Side-chain substitutions in a minibinder for a Streptomyces MarR family regulator

The starting design is a helical minibinder of 93 residues that rests its first two helices, and the loop between them, against a MarR family transcriptional regulator from Streptomyces. None of the binders here has been made or tested; all structures and binding outcomes are computed.

Target sequence: MTLMETPQTPGGEETLTIPKLAARAGVSRTLVHRLATNPAEGWPAPRFRPGSSRPEYPVAWFDTYWAQRQARITQGRCTDLQRGPDGA

Starting binder sequence: SLDRMFDEVFALFPDDEDIDSFYHIFLIAENIKANGGKSSAAETLRDIPKSEIRRILKRVREKARIKMKKAGEEELLSSFLRLVDDFERDVLQ

Predicted structure:
Amino acid sequence: MTLMETPQTPGGEETLTIPKLAARAGVSRTLVHRLATNPAEGWPAPRFRPGSSRPEYPVAWFDTYWAQRQARITQGRCTDLQRGPDGA
Amino acid sequence: SLDRMFDEVFALFPDDEDIDSFYHIFLIAENIKANGGKSSAAETLRDIPKSEIRRILKRVREKARIKMKKAGEEELLSSFLRLVDDFERDVLQ
């Protein structure tokens, strides 16, 4: 079973590599790599095109994730609370 | 810093599969060390064959030597190769 072979829109889902996600969000690819590899950020499992070792992630998921992250920064910083995110 | 070094590396390699894959597994290994101390990075990376990791590292070194020397980036090359050597020792040992 090759569940990770949805390299493009097979039913409406598009994926992108981290450099392209970073370009999409207007940030460095090192930042996006760090977010994608941090368990506390809740990223989905990476997907791989056949013959590639480059991780890809669903664009729709990333857009929602990014909008929610930016809304938290703008409306209320999570660091304004007395406790840090040590438990992650 | 590491972020600054990798920004420079990615400027020289804007769309290279081997460099991108190396950075991703490097960050996975770094997260394990930060959370588990001596917890083996190999356990988190165990689904990736060690021969595949060795092949990625070989290609990354070869590409870095060619591109960074051509760009005159001798200090970047030295720092990057040291980082690759340290990763190899930590992950494949």
């Amino acid at each position: 079973m090759t569940l990770m072979e949805t390299p493009q829109t097979p039913g409406g889902e598009e994926t992108l590599t981290i450099p392209k996600l970073a370009a999409r969000a207007g940030v460095s690819r090192t930042l996006v790599h760090r977010l994608a590899t941090n368990p506390a950020e809740g990223w989905p499992a990476p997907r791989f095109r056949p013959g590639s070792s480059r991780p890809e992630y669903p664009v729709a998921w990333f857009d929602t994730y990014w909008a929610q992250r930016q809304a938290r920064i703008t409306q209320g910083r999570c660091t304004d609370l007395q406790r840090g995110p040590d438990g992650a | 810093s590491l972020d600054r070094m990798f920004d420079e590396v990615f400027a020289l390699f804007p769309d290279d599969e081997d460099i991108d894959s190396f950075y991703h597994i490097f960050l996975i290994a770094e997260n394990i060390k930060a959370n588990g101390g001596k917890s083996s990075a190999a356990e988190t990376l165990r689904d990736i064959p060690k021969s595949e990791i060795r092949r990625i590292l070989k290609r990354v070194r070869e590409k870095a030597r060619i591109k960074m020397k051509k760009a005159g980036e001798e200090e970047l090359l030295s720092s990057f190769l040291r980082l690759v050597d340290d990763f190899e020792r930590d992950v494949l040992q």

From binder helix 1, Asp3 forms a salt bridge with target Arg34, and Phe10 lies against target Arg29 and Thr30. The binder's acidic Asp15, Glu17 and Asp20 gather around target Arg54. Along binder helix 2, Tyr23, His24, Leu27 and Ile28 cover the target helix bearing His33 and Thr37, while binder Asn31 reaches target Pro39. Each trial alters the template, meaning the best design so far, and is compared with it.

Trial 1. True or false: the S79A variant is predicted to bind less tightly than the template. Prediction: false; binding is roughly equal. Position 79 lies in binder helix 5, where neither serine nor alanine keeps contact with the target. The hydroxyl appears dispensable, and the template stays unchanged.

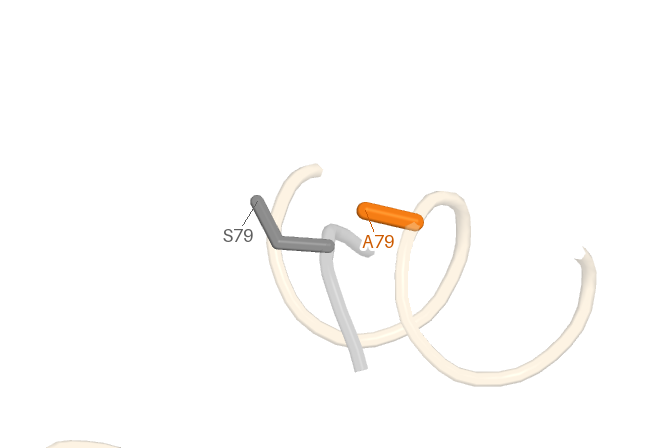
S79A, with the old side chain gray and the new one orange; target residues, blue in these close-ups, are too distant to appear here. Here and below, any dashes link polar atoms that lie close in one sampled model; some don't hold up in repeat predictions, and the text doesn't count them.

Trial 2. Is E17D a neutral change for modelled binding? Prediction: yes, neutral. Glu17, in binder helix 2, hydrogen-bonds to target Ser52 and the backbone of Ser53, and leans on Arg54. The shorter aspartate gives up those hydrogen bonds but adds a salt bridge with target Arg54, possibly an even trade. Glu17 stays.

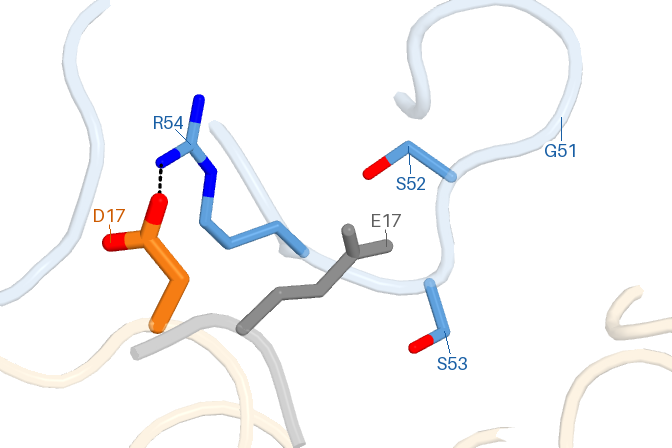
E17D beside target Ser52, Ser53 and Arg54.

Trial 3. True or false: compared with the template, E17L changes predicted binding very little. Prediction: true. Leucine loses the same hydrogen bonds and cannot form a salt bridge, yet still rests against target Arg54. Elsewhere, binder Phe13 gains a backbone hydrogen bond to target Arg29. Polar contacts at position 17 therefore seem optional. The template is unchanged.

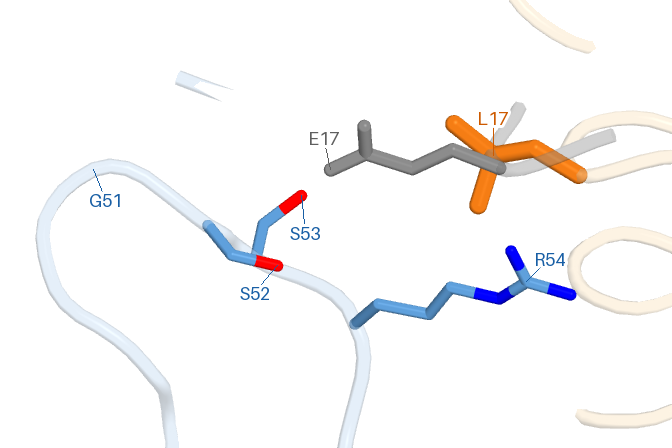
E17L with target Ser52, Ser53 and Arg54.

Trial 4. Claim: the S40P variant is a better predicted binder than the template. Agree or disagree? Prediction: agree, it binds better. Neither residue holds a lasting contact with the target in this comparison, so direct contacts do not explain the gain. Position 40 is at the start of binder helix 3, where proline's ring may usefully restrict the backbone. S40P enters the template.

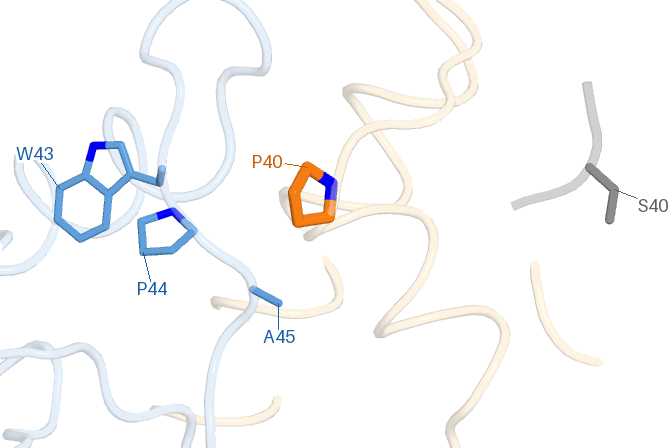
S40P near target Trp43, Pro44 and Ala45, with the old binder laid onto the new pose.

Trial 5. Does F10E leave predicted binding better or worse than the template's? Prediction: worse. Phe10, in binder helix 1, covers target Arg29 and Thr30. Glutamate stays against that arginine, making a salt bridge and a backbone hydrogen bond, but leaves the threonine, which binder Asp3 now touches. The charge pair apparently cannot make up for a broad nonpolar ring. Phe10 stays.

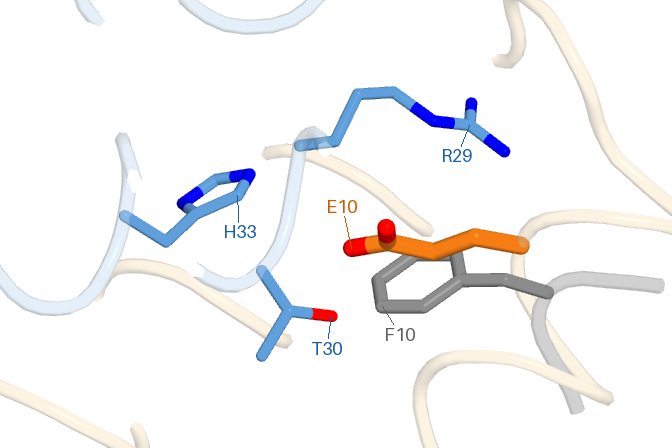
F10E facing target Arg29, Thr30 and His33.

Trial 6. True or false: the S21Y variant is expected to bind less tightly than the template. Prediction: false; binding is about equal. Ser21, in binder helix 2, hydrogen-bonds to target Ser53 and to the backbone of Ser53 and Arg54. Tyrosine lies against both residues instead. Binder His24 also loses its hydrogen bond to target Tyr57, and binder Ser39 and Thr44 part from target Pro39 and Pro46. The ring's packing may offset these losses. Ser21 is retained.

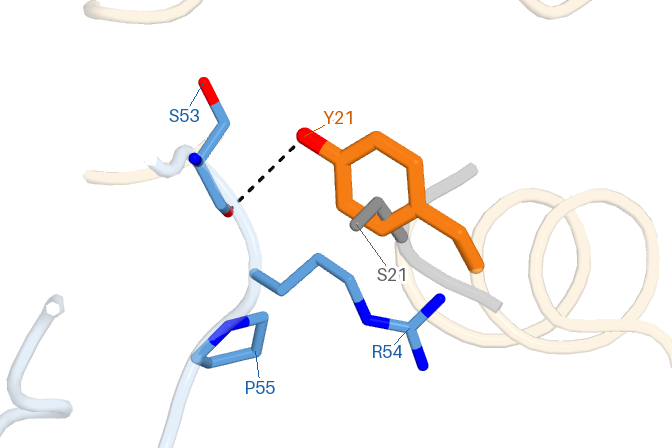
S21Y alongside target Ser53, Arg54 and Pro55.

Trial 7. Is H24E neutral as far as predicted binding goes? Prediction: no, it is severely detrimental. His24, in binder helix 2, nestles among target Ile18, His33, Thr37, Pro55 and Tyr57, hydrogen-bonding to His33 and Tyr57. With glutamate, the binder cannot be placed reliably on the target. This partly nonpolar pocket probably suits a ring that can hydrogen-bond, whereas a carboxylate is costly to remove from water. His24 stays.

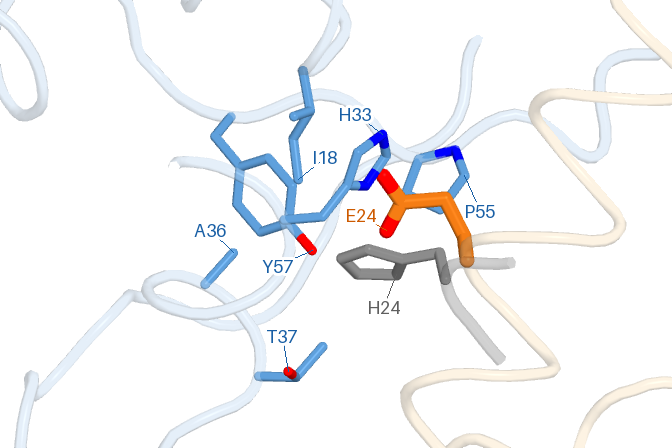
H24E among target Ile18, His33, Thr37, Pro55 and Tyr57.

Trial 8. True or false: N31Y makes little difference to computed binding. Prediction: false; binding deteriorates. Asn31, in binder helix 2, hydrogen-bonds to the backbone of target Thr37 and touches Pro39. Tyrosine keeps only the proline contact, suggesting that the small amide's hydrogen bond is worth more here than added bulk. The template keeps Asn31.

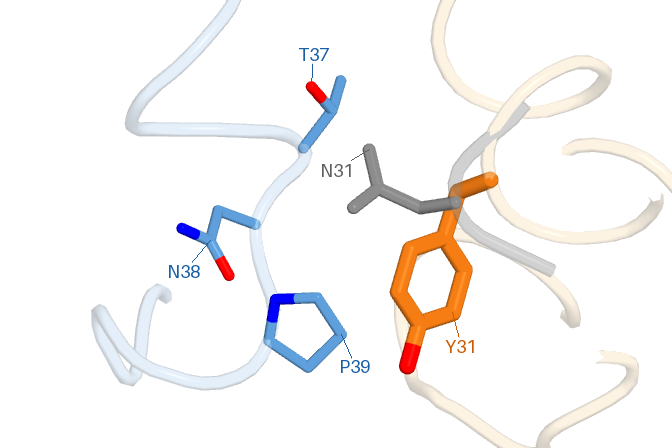
N31Y next to target Thr37, Asn38 and Pro39.

Trial 9. Claim: the D20N variant is predicted to bind better than the template. Agree or disagree? Prediction: disagree; it binds far worse. In this template, Asp20 of binder helix 2 touches target Pro19, forms a salt bridge with Arg29 and hydrogen-bonds to His33. The asparagine variant yields no trustworthy bound arrangement. Because the two side chains are nearly the same size, the lost negative charge is a likely cause. Asp20 stays.

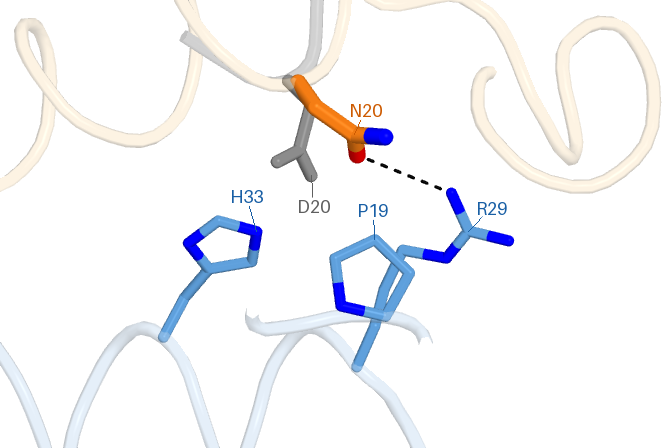
D20N with target Pro19, Arg29 and His33.

Trial 10. Is modelled binding better or worse with E17Q than with the template? Prediction: neither; it looks about equal. Binder Glu17 now has a salt bridge with target Arg54, which glutamine loses while keeping the packing. Binder Phe10 and Phe13 gain backbone hydrogen bonds to target Arg29. As with leucine, charge at this position seems unnecessary. The template keeps Glu17.

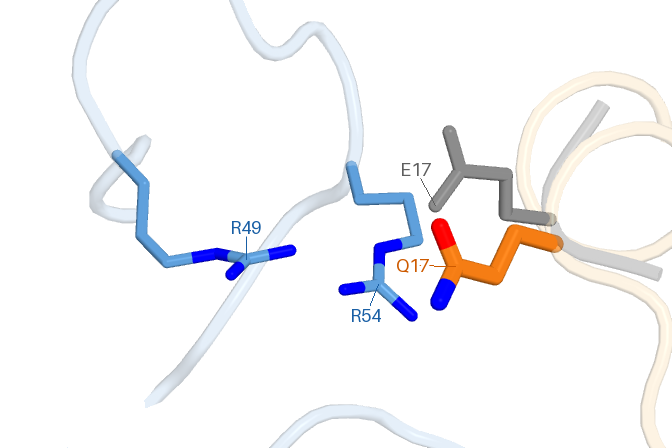
E17Q near target Arg49 and Arg54.

Trial 11. True or false: the F6M variant has weaker predicted binding than the template. Prediction: false; it binds much more tightly. Phe6, in binder helix 1, has no persistent target contact, and methionine only grazes target Thr30. Nearby, however, binder Phe10 gains packing against target His33, and binder Phe13 gains a backbone hydrogen bond to target Arg29. The slimmer, flexible side chain may let its neighbours settle closer to the target. F6M is carried forward.

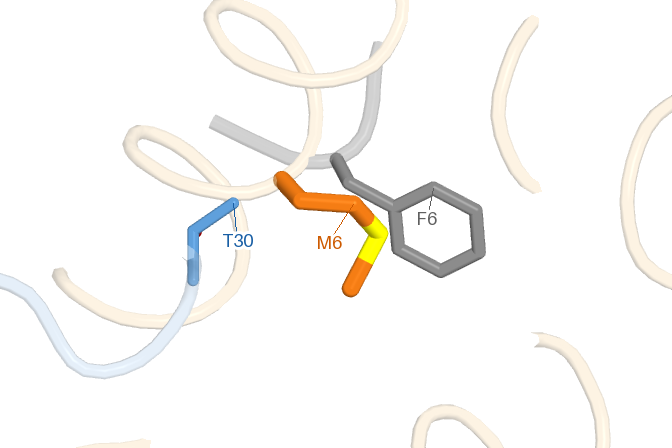
F6M beside target Thr30.

Trial 12. Is F13P a neutral substitution for computed binding? Prediction: no, it is strongly detrimental. Phe13, in the loop after binder helix 1, makes a backbone hydrogen bond to target Arg29, which proline merely brushes. Binder Phe10 also loses its packing against target Arg29 and His33, and binder Asp15 loses its salt bridge with target Arg54. Proline's constrained backbone probably distorts a loop that positions several contacts. Phe13 stays.

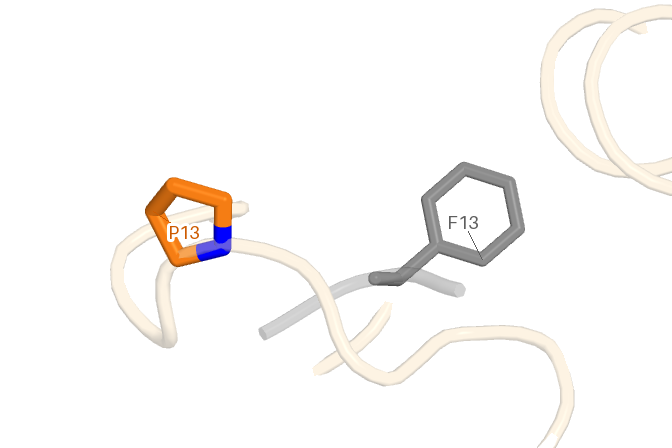
F13P, with the old binder laid onto the new pose and no target residue near enough to draw.

Trial 13. True or false: relative to the template, I48M hardly changes predicted binding. Prediction: false; binding improves. Neither isoleucine nor methionine at this binder loop position stays in touch with the target, so the contacts offer no explanation. An unbranched side chain might fit the binder's own fold better. I48M joins the template.

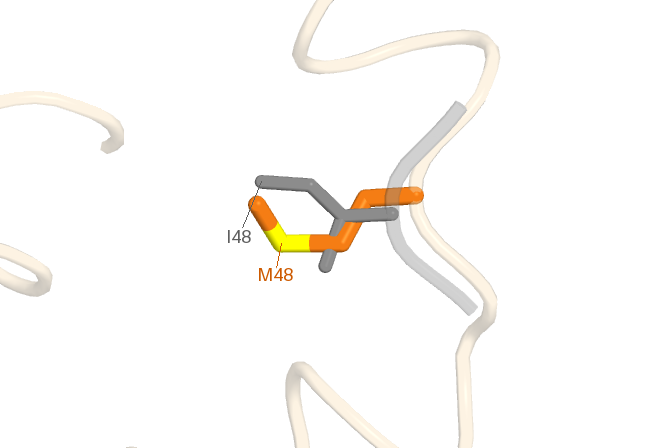
I48M, with no target residue close enough to show.

Trial 14. Claim: the Y23F variant is expected to be a better binder than the template. Agree or disagree? Prediction: agree, it binds better. Tyr23, in binder helix 2, lies against target Thr30 and His33, whereas phenylalanine only skims His33. Meanwhile binder Met6 gains packing against target Thr30, and binder Asp3 against target Arg34. Removing the hydroxyl may make room for helix 1, so that one residue's lost contact benefits others. Y23F is carried forward.

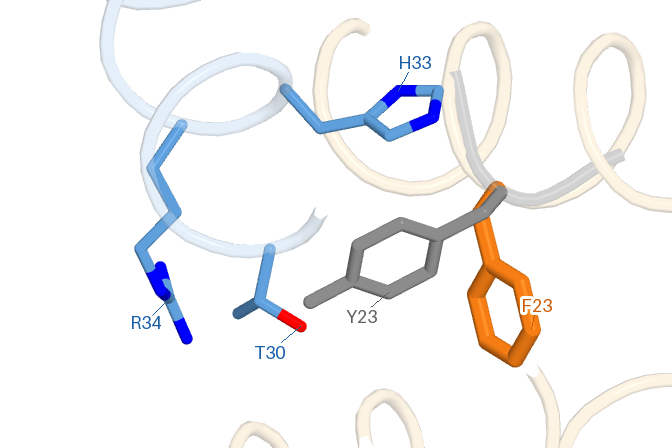
Y23F facing target Thr30, His33 and Arg34.

Trial 15. Does D20L make predicted binding better or worse than the template's? Prediction: worse. Binder Asp20 here forms salt bridges with both target Arg29 and Arg54. Leucine preserves the packing against target Pro19 and Arg54 but makes neither bridge. Binder Phe13 and Pro14 lose their backbone hydrogen bonds to target Arg29, while binder Asp15 and Glu17 find new contacts along the target's Ser52 to Arg54 loop. As with asparagine, the missing charge is the likely problem. Asp20 stays.

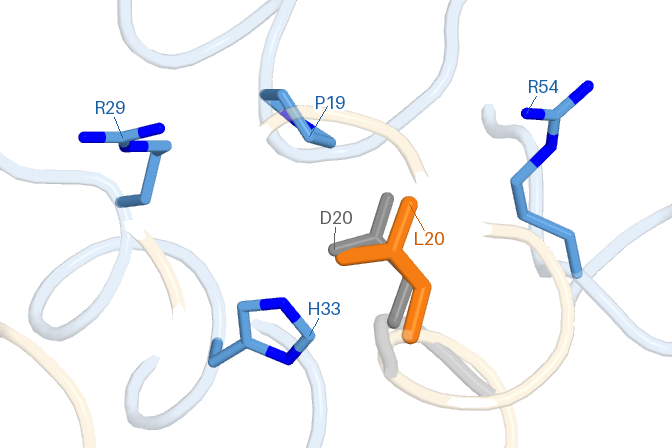
D20L among target Pro19, Arg29, His33 and Arg54.

Trial 16. True or false: the D3Q variant is modelled as binding less tightly than the template. Prediction: false; the two are roughly equal. Asp3, in binder helix 1, touches target Thr30 and Arg34 and forms a salt bridge with the latter. Glutamine replaces these contacts with a hydrogen bond to the same arginine, which appears sufficient. The template keeps Asp3.

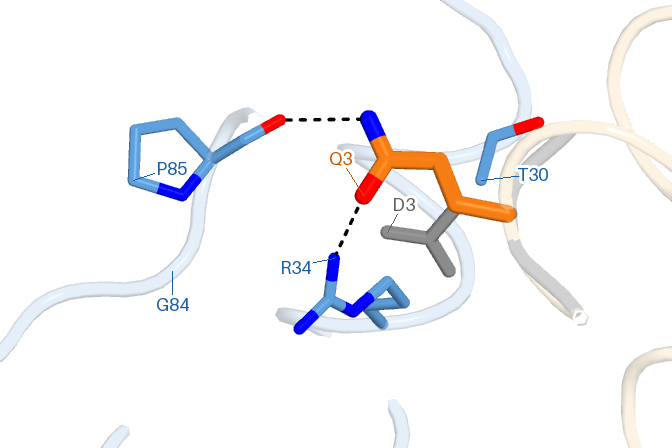
D3Q near target Thr30, Arg34, Gly84 and Pro85.

Trial 17. Is D16F neutral for expected binding? Prediction: yes, neutral. Asp16, in the binder loop before helix 2, has only a glancing contact with target Arg54, and phenylalanine finds no regular partner. Among the shifts around it, the salt bridge to target Arg54 passes from binder Asp15 to Glu17, binder Pro14 loses its hydrogen bond to target Arg29, and binder Asp20 gains one to target His33. These changes may cancel out. Asp16 remains.

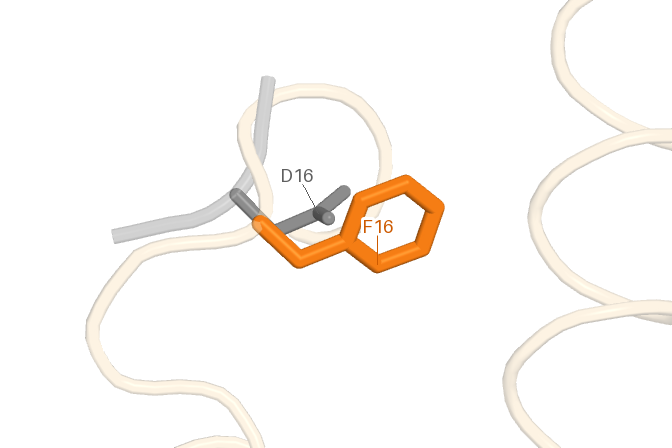
D16F, with no target residue within drawing range.

Trial 18. True or false: D15S changes the template's predicted binding very little. Prediction: true. Asp15, in the same binder loop, forms a salt bridge with target Arg54, while serine scarcely reaches target Arg29 and Arg54. Binder Phe10 loses its backbone hydrogen bond to target Arg29 and its contact with Thr30, and binder Asp20 gains a hydrogen bond to target His33. This bridge seems expendable, perhaps because other acidic residues lie nearby. Asp15 is retained.

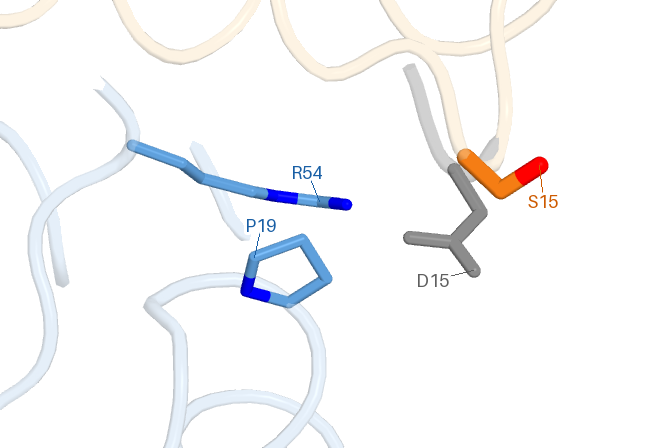
D15S with target Pro19 and Arg54.

The best design overall is F6M/Y23F/S40P/I48M. It is predicted to bind far better than the starting design, and its interface is modelled with confidence.

Final binder sequence: SLDRMMDEVFALFPDDEDIDSFFHIFLIAENIKANGGKSPAAETLRDMPKSEIRRILKRVREKARIKMKKAGEEELLSSFLRLVDDFERDVLQ

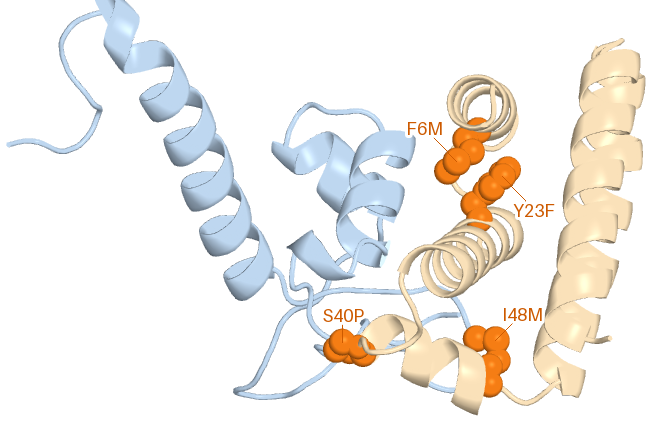
The whole final complex, with the target pale blue, the binder pale orange and the side chains of F6M/Y23F/S40P/I48M as orange spheres.

For this target, the predictions favor an interface carried by binder helices 1 and 2 and their connecting loop. On the binder, they call for histidine at 24 to fill the pocket by target His33 and Tyr57, a negative charge at 20 near target Arg29 and Arg54, a nonpolar ring at 10, and a small amide at 31 to reach the backbone of target Thr37. They prefer flexible methionine at 6 and phenylalanine over tyrosine at 23. They also favor methionine at 48, possibly through the fold, and proline at 40, which meets target Ala45 in the final model.

Binder positions 3, 15, 16, 17, 21 and 79 tolerate the substitutions tried, so a salt bridge or hydrogen bond in a model is not necessarily an important one. The predictions argue against removing the charge at 20, placing glutamate at 10 or 24, putting a bulky ring at 31, or introducing proline at 13.